# Mutating a minibinder against Streptomyces coronafacic acid synthetase

Target, coronafacic acid synthetase from Streptomyces (possibly a single domain): MSIEGTIKGILVEDLNVDHAPQDIIGTLSIRDDLGVDSLGFEELRARCEEEFKVNISEEDYGSDAFATVQALTALILRLTSTAAASGGQA

Starting minibinder: SRAVELVLRALRDWVEEQGDVTAAEISDVGAALIRLAMRLSPEDEAARKRMTRDLIRAARGVVREHRANQ

Structure prediction before any mutation:
């Protein structure tokens, strides 16, 4: 499953957004269009860290990376690409 | 942990004292308290992640109870 598809699954199953996954277009605002509140964003960050085995910094969390599914997908892709150099052995 | 229980108790007490807060305000305060609690938690990453999930679930429960009582 793609990064974007996994994020949409989290939004639907864990955060209960009122959309089917196929209706979550990557450019929709997570806050305004999908109705995610502050606790929802905390859960989204935590679930992404767990699913993708990345650490999301406070700087990235406070940036526009969480504005849309497309932006969050790009962040996760960047973090997983950068982590390849760090030797992310468990 | 005792810090987690204290944070959740503080959130519930604050909500009861206010009487007319919105679900959005409770969510904002809950998220801020969770971030504070993470700065005070142990260095163990696994324990920290478990605490975060527990805190988020409990705080969302406070929001749900508040909405049901409105």
């Amino acid at each position: 499953m793609s990064i974007e598809g996994t994020i949409k699954g989290i939004l639907v199953e864990d955060l209960n957004v009122d959309h089917a996954p196929q209706d979550i277009i990557g450019t929709l605002s997570i806050r305004d269009d999908l109705g995610v509140d502050s606790l929802g964003f905390e859960e989204l960050r935590a679930r992404c860290e767990e699913e993708f085995k990345v650490n999301i910094s406070e700087e990235d969390y406070g940036s526009d990376a969480f504005a849309t599914v497309q932006a969050l997908t790009a962040l996760i892709l960047r973090l997983t690409s950068t982590a390849a150099a760090s030797g992310g052995q468990a | 942990s005792r810090a987690v229980e204290l944070v959740l108790r503080a959130l519930r007490d604050w909500v009861e004292e206010q009487g007319d807060v919105t679900a959005a305000e409770i969510s904002d305060v809950g998220a801020a308290l969770i971030r504070l609690a993470m700065r005070l938690s142990p260095e163990d990453e696994a324990a920290r992640k478990r605490m975060t999930r527990d805190l988020i679930r409990a705080a969302r429960g406070v929001v749900r109870e508040h909405r049901a009582n409105q």

Every structure and binding outcome here comes from computation, and none has been measured.

## Step 1: S27P/I34V/R53K

When it comes to S27P/I34V/R53K, predicted binding gets much worse. In the starting design, our first parent sequence, binder Ser27 on helix 2 hydrogen-bonds to target Asp37 and the backbone of Ser38 and Leu39. Binder Ile34 grazes target Leu39, and binder Arg53 forms a salt bridge with target Glu50. Proline cannot donate hydrogen bonds, which may matter, but the variant has no reliable placement to inspect.

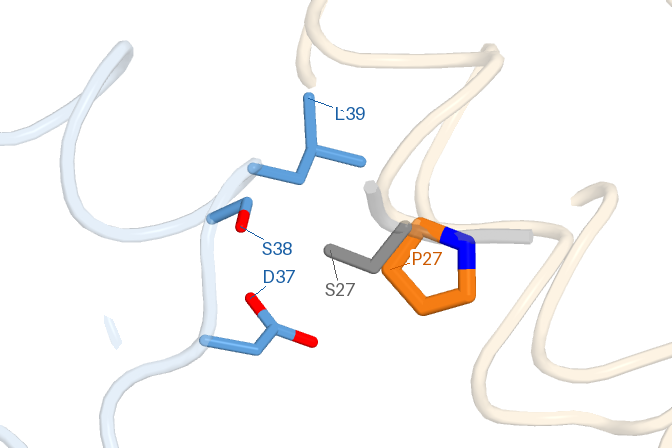
S27P beside target Asp37, Ser38 and Leu39, with the old side chain gray, the new one orange and the target residues blue. These views use one predicted model apiece and draw its polar contacts as dashes; the text counts only contacts that most of the models share.

## Step 2: A31S/R53K/A59E

A31S/R53K/A59E sharply weakens predicted binding. Two small binder residues lie directly against the target in the parent: Ala31 on Ser38, and Ala59, from helix 3, on Leu39. A charged glutamate plausibly suits that leucine poorly, although the modelled complex is too uncertain to confirm it.

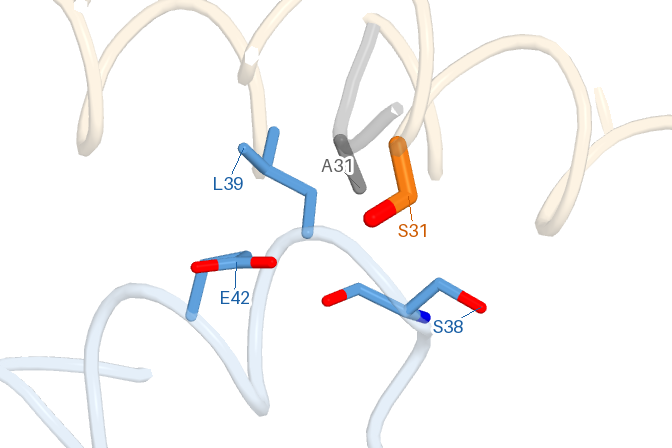
A31S with target Ser38, Leu39 and Glu42.

## Step 3: R35Q/I56V/A59T

Here's my read on R35Q/I56V/A59T: probably a large loss in predicted affinity. Binder Arg35, on helix 2, rests against target Glu42 and pairs with Glu58, a salt bridge that neutral glutamine cannot make. Valine trims binder Ile56, which covers target Glu42 and Glu43, while threonine enlarges binder Ala59. The new contacts remain unresolved.

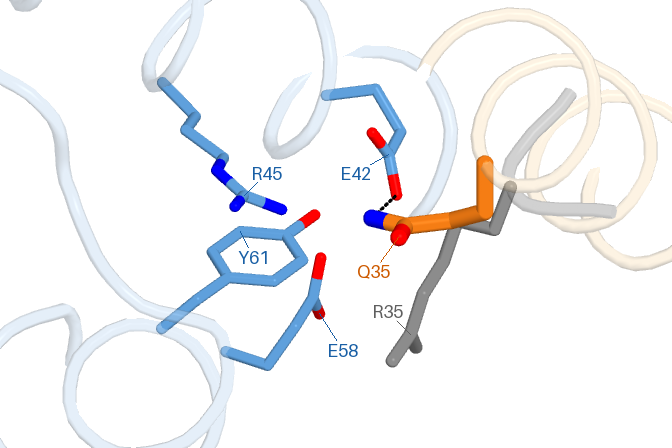
R35Q among target Glu42, Arg45, Glu58 and Tyr61.

## Step 4: S27I/I56R/A59T

One would expect the S27I/I56R/A59T variant to bind more weakly than the parent sequence. The binder gives up the Ser27 hydroxyl beside target Asp37, adds a long cation near target Glu42 and Glu43, and puts a branched residue by target Leu39. Arginine looks sensible beside acids, yet no dependable complex emerges, and the mutations cannot be judged separately.

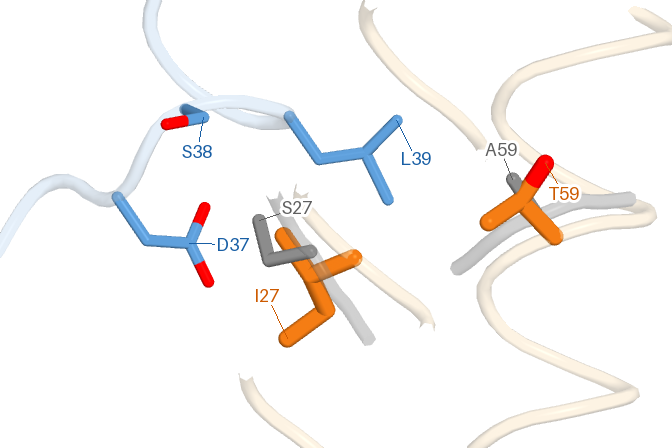
S27I and A59T with target Asp37, Ser38 and Leu39.

## Step 5: D28Y/I56P/R60K

D28Y/I56P/R60K is expected to weaken binding greatly. In the parent, binder Asp28 hydrogen-bonds to target Ser38, while binder Arg60 reaches target Leu39, Glu43 and the Asp14 backbone. Tyrosine is much bulkier than aspartate, and proline at binder position 56 probably distorts helix 3. These are only suspects, since the variant's position is uncertain.

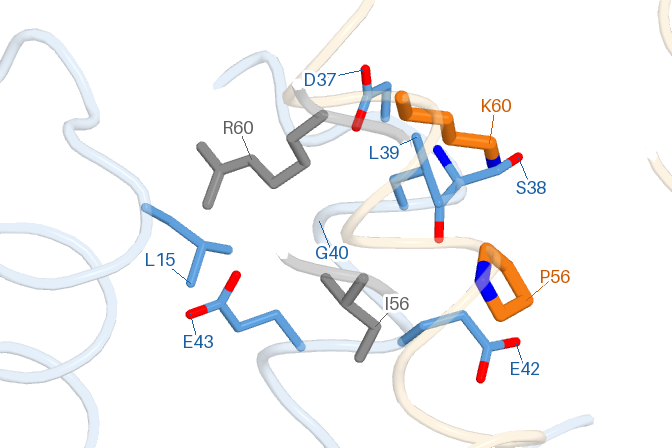
I56P and R60K, overlaid on the parent's pose, near target Leu39, Glu42 and Glu43.

## Step 6: S27Y/D28Q/A31R

With S27Y/D28Q/A31R, modelled binding gets far worse. All three binder positions lie on helix 2, facing the target stretch from Asp37 to Leu39, and all three grow. Crowding is a reasonable inference, though there is no trustworthy structure to show it.

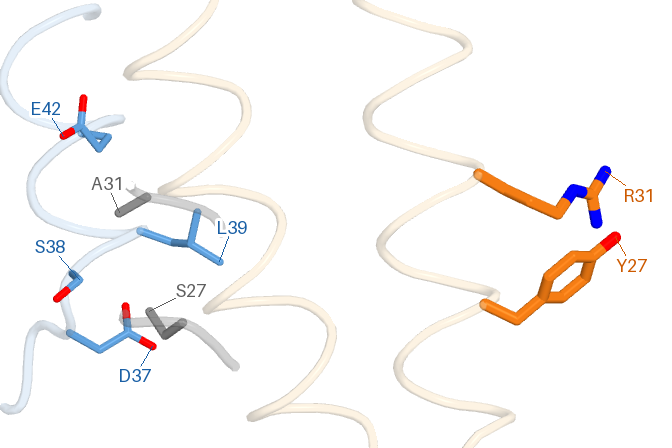
S27Y and A31R, overlaid on the parent's pose, with target Asp37, Ser38, Leu39 and Glu42.

## Step 7: G30A/I56L/A59Q

G30A/I56L/A59Q strongly weakens computed binding. Binder Gly30 and Ala59 both border target Leu39, so enlarging them may deny it room, while leucine reshapes binder position 56 over target Glu42 and Glu43. The variant finds no convincing fit, and the starting design remains the parent sequence.

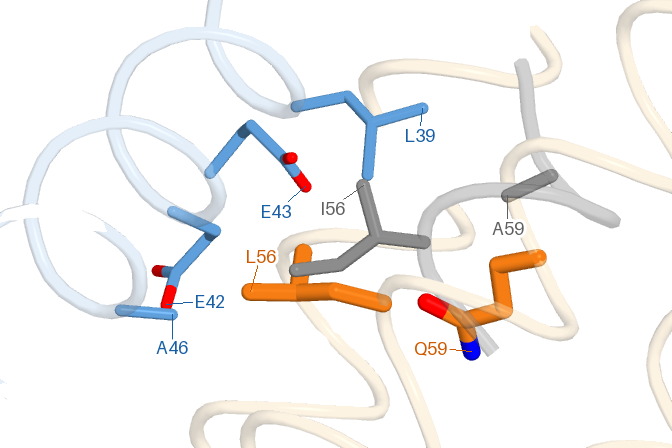
I56L and A59Q with target Leu39, Glu42, Glu43 and Ala46.

## Step 8: M51L/T52R/R60K

My read on M51L/T52R/R60K is a probable gain in predicted affinity. All three sit on binder helix 3, where position 51 makes no lasting target contact before or after. Binder Thr52 only brushes target Ala46, and its replacement lies near target Arg45, a like charge. Binder Lys60 keeps the contact with target Leu39 and the salt bridge to Glu43, but loses the hydrogen bond to the Asp14 backbone. These contacts do not explain the gain. All three mutations carry forward into the new parent sequence.

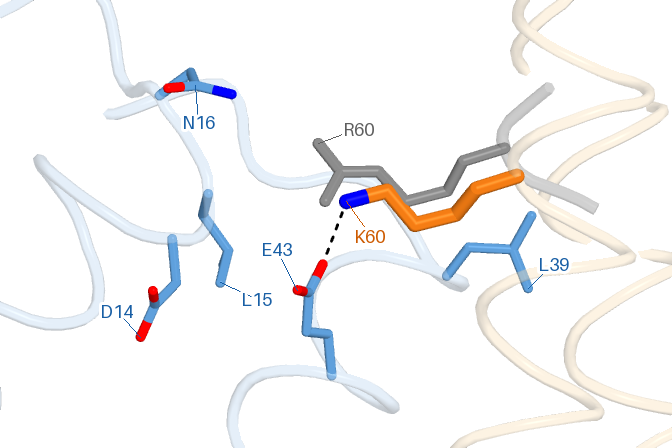
R60K with target Asp14, Leu39 and Glu43.

## Step 9: D28N/A31M/I34T

One would expect D28N/A31M/I34T to bind far more weakly than the new parent. Binder Asp28 and Ala31 both engage target Ser38, and binder Ile34 lightly meets target Leu39 and Glu42. The variant cannot be placed reliably, but methionine, like serine and arginine earlier, may outgrow the space alanine occupies.

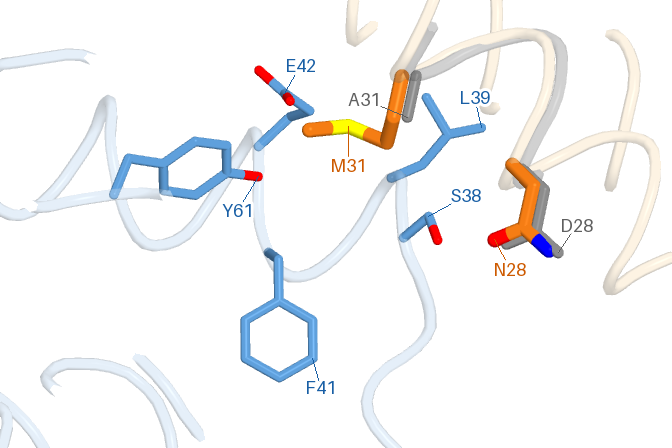
A31M and D28N, overlaid on the parent's pose, near target Ser38, Leu39 and Glu42.

## Step 10: S27K/R52H/I56K

S27K/R52H/I56K is expected to weaken binding severely. Lysines replace binder Ser27, beside target Asp37, and Ile56, against target Glu42 and Glu43. Histidine reduces the binder's charge near target Arg45. The charges look favorable on paper, yet no credible complex results, suggesting that charge matching alone is insufficient.

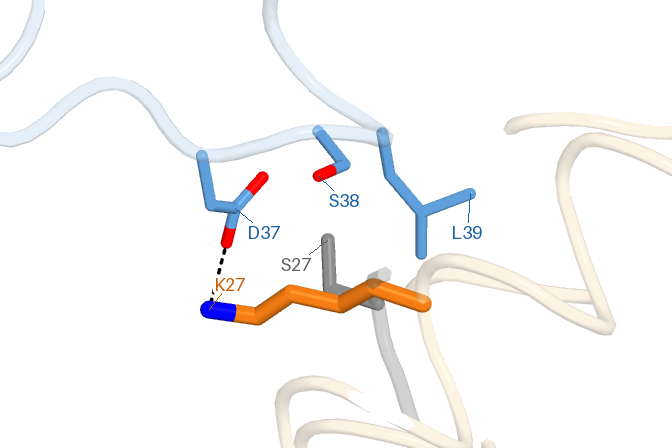
S27K beside target Asp37, Ser38 and Leu39.

## Step 11: R52F/K60L/V63Y

Now, when it comes to R52F/K60L/V63Y, predicted binding gets much worse. Leucine cannot reproduce binder Lys60's salt bridge to target Glu43, and tyrosine adds bulk where binder Val63 skims target Leu39. The new arrangement is uncertain, but stripping both Arg52 and Lys60 from the binder may be costly opposite such an acidic surface.

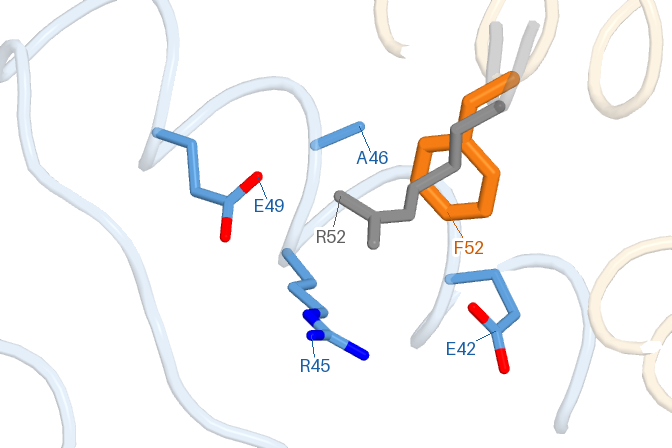
R52F with target Glu42, Arg45, Ala46 and Glu49.

## Step 12: E45D/R52M/R53Q

E45D/R52M/R53Q weakens predicted binding, and here we can inspect the result. The shorter binder Asp45 loses the hydrogen bond to target Asn55. Binder Met52 removes the like-charge pairing with target Arg45 but only grazes Ala46. Binder Gln53 gives up the salt bridge to target Glu50, which binder Lys49 takes over, and binder Ile56 slips off target Glu42. The substitute bridge apparently does not cover the losses.

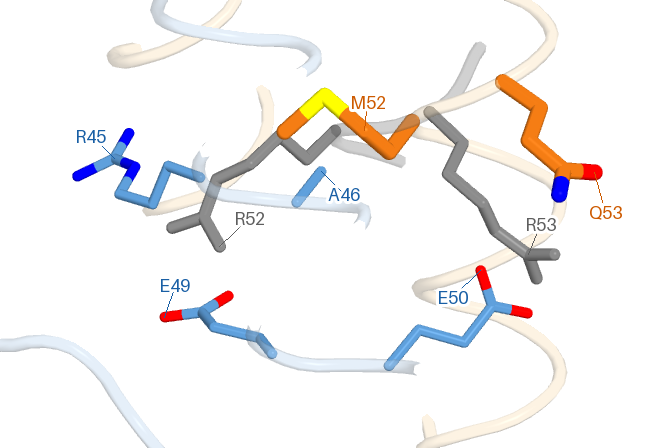
R52M and R53Q with target Arg45, Ala46, Glu49 and Glu50.

## Step 13: E45L/K49Q/I56Y

Here's my read on E45L/K49Q/I56Y: probably a loss in computed affinity. Binder Leu45 touches target Asn55 without the former hydrogen bond. Binder Gln49 turns glancing contacts into packing against target Glu49 and a hydrogen bond to the Val54 backbone. Binder Tyr56 leaves target Glu42, meets Leu39 and hydrogen-bonds to Glu43.

On helix 2, binder Ile34 gains contact with target Glu42, but binder Arg35 loses it, and binder Ser27 loses its bond to the target Ser38 backbone. Local gains may therefore come at the expense of the neighboring helix.

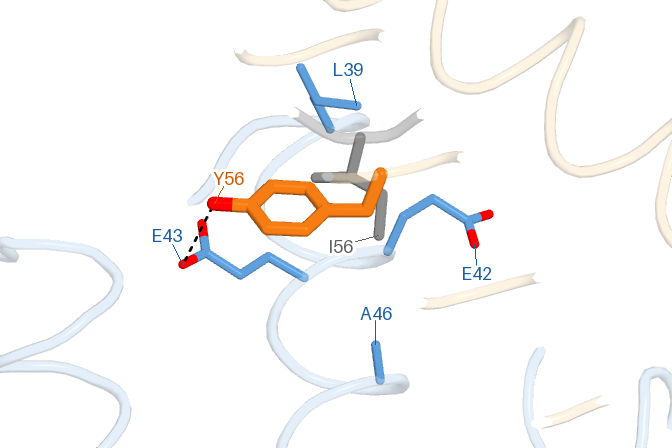
I56Y with target Leu39, Glu42, Glu43 and Ala46.

## Step 14: A31L/K60N/R67K

Compared with the parent sequence, A31L/K60N/R67K would be expected to bind much more weakly. Leucine may crowd target Ser38, and neutral asparagine cannot form a salt bridge with target Glu43. Binder Arg67 has only a marginal contact with target Asp37 to lose. The prediction leaves the new contacts unsettled.

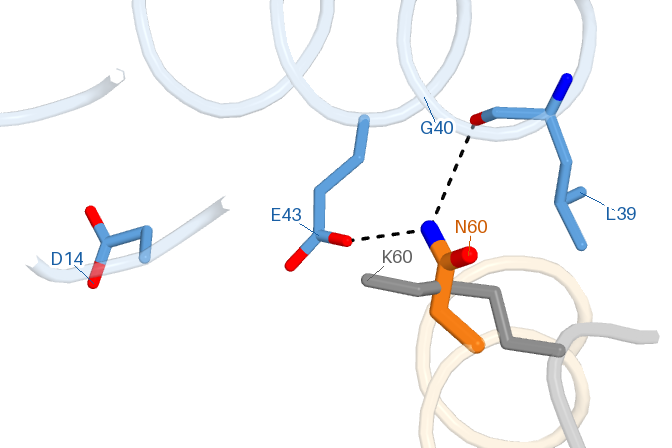
K60N with target Asp14, Leu39, Gly40 and Glu43.

## Step 15: R53M/I56N/K60R

R53M/I56N/K60R is expected to weaken binding greatly. Binder Met53 still touches target Glu50, without the salt bridge. Binder Asn56 adds contact with target Leu39 and a hydrogen bond to the Glu43 backbone. Binder Arg60 keeps the bridge to target Glu43 and bonds to the backbone of Asp14 and Leu15. Extra contacts are thus no guarantee: the lost charge pair, or the cost of burying polar asparagine, may outweigh them.

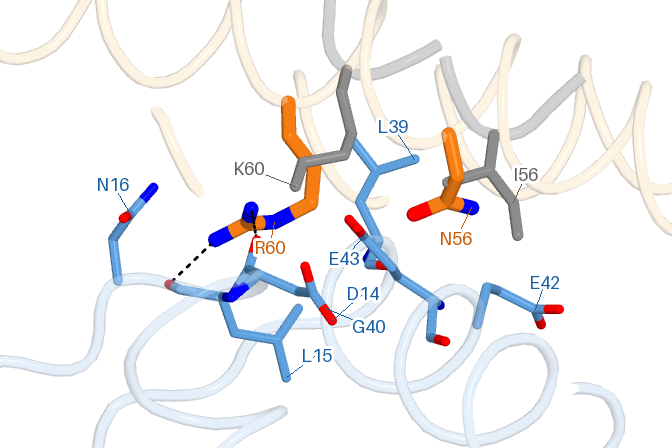
K60R and I56N with target Asp14, Leu15, Leu39, Glu42 and Glu43.

## Step 16: R53E/I56T/K60F

With R53E/I56T/K60F, modelled binding gets far worse. Binder Glu53 would face a like charge in target Glu50, threonine offers less nonpolar surface at binder position 56, and phenylalanine cannot pair with target Glu43. Any of these could contribute, as no clear binding arrangement emerges. The parent sequence is still that of step 8.

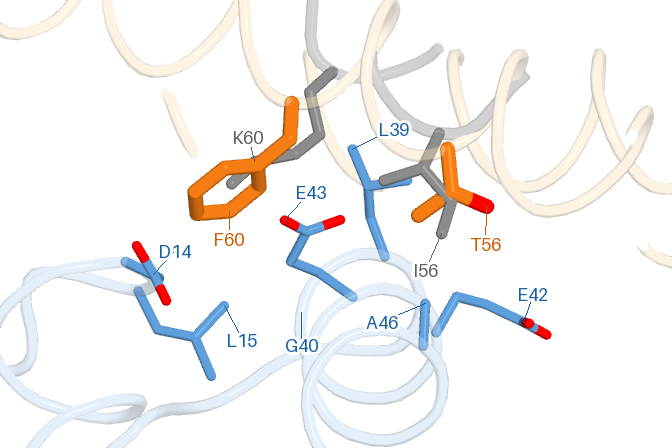
K60F and I56T near target Leu39, Glu42 and Glu43.

## Step 17: R9Q/S27I/M38V

R9Q/S27I/M38V greatly improves predicted binding and becomes the parent sequence. Binder Ile27 trades serine's hydrogen bonds for packing across target Asp37, Ser38 and Leu39. Binder positions 9, on helix 1, and 38, on helix 2, have no persistent target contact in either form. Elsewhere, binder Lys49 settles against target Glu49 and bonds to the Val54 backbone, binder Arg52 leans on target Arg45, and binder Lys60 leaves target Leu39.

It is tempting to credit Ile27, but no variant isolates it. It also appears in the predicted loss at step 4, so the accompanying mutations seem to matter.

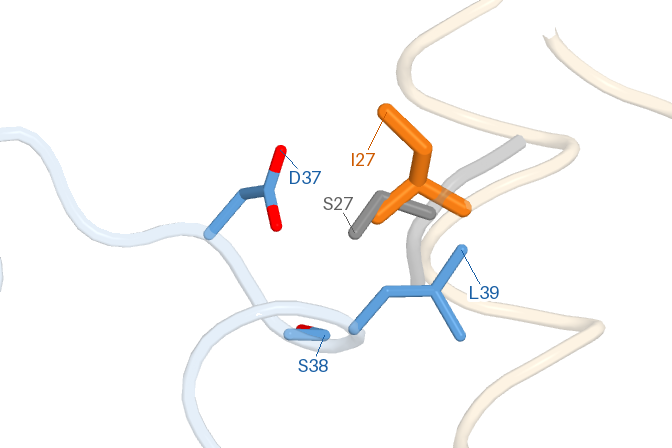
S27I beside target Asp37, Ser38 and Leu39.

## Step 18: Q9R/I27S/K60R

My read on Q9R/I27S/K60R is probably a large loss in predicted affinity. Binder Arg9 makes no stable target contact, and binder Ser27 recovers its old hydrogen bonds. Binder Arg60 touches target Leu39 but lacks the Glu43 bridge. Binder Lys49 loses target Glu49 and Val54, and binder Arg52 loses a salt bridge to target Glu42. Binder Val38 is still present, so it evidently cannot sustain the gain against these reversions, which are not kept.

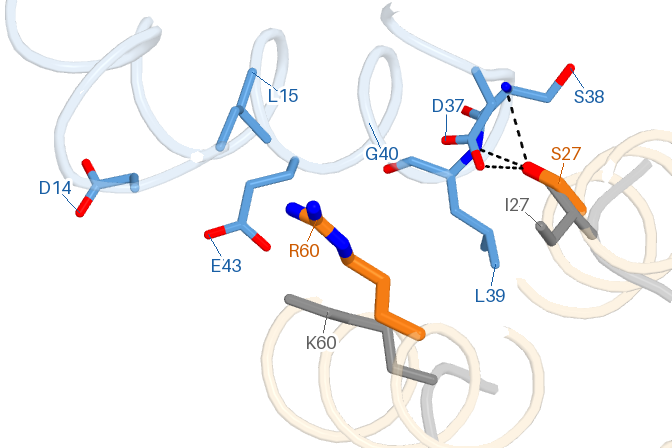
I27S and K60R near target Asp37, Ser38, Leu39 and Glu43.

## The resulting design

The best design comes from step 17. It carries R9Q/S27I/M38V/M51L/T52R/R60K, has a confidently modelled interface and is predicted to bind far better than the start.

Final sequence: SRAVELVLQALRDWVEEQGDVTAAEIIDVGAALIRLAVRLSPEDEAARKRLRRDLIRAAKGVVREHRANQ

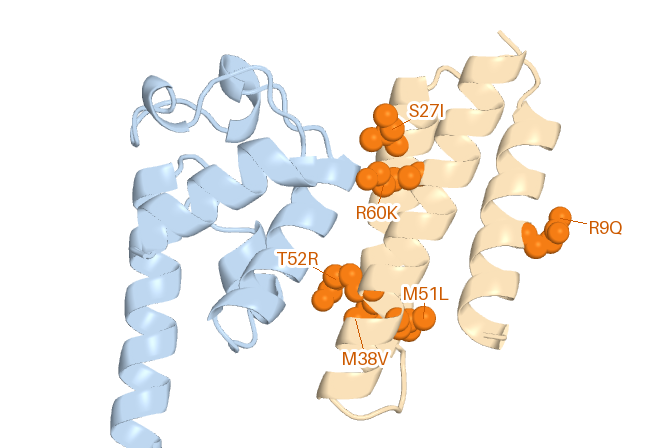
The whole final complex, with the target pale blue, the binder pale orange and the side chains that differ from the start as orange spheres.

## What this target wants from a binder

The predictions favor a close fit around target Asp37, Ser38 and Leu39. The binder supplies nonpolar Ile27, a hydrogen bond from Asp28, and small alanines at 31 and 59. Every variant enlarging either alanine fares worse.

Along the target's acidic helical surface, they favor a branched nonpolar residue surrounded by long, positive side chains. Binder Ile56 lies over target Glu42 and Glu43, and no variant replacing it improves. Binder Arg35 and Arg52 both pair with target Glu58, with Arg52 also bridging to target Glu42. Binder Lys60 pairs with target Glu43, and binder Lys49 reaches target Glu49, Val54 and Asn55.

The predictions disfavor variants that put proline in the interface helices, add bulk at the alanines or remove positive charges facing the target's acids. Extra hydrogen bonds alone are a poor guide. Because the mutations always come in groups, each single-position preference remains an inference.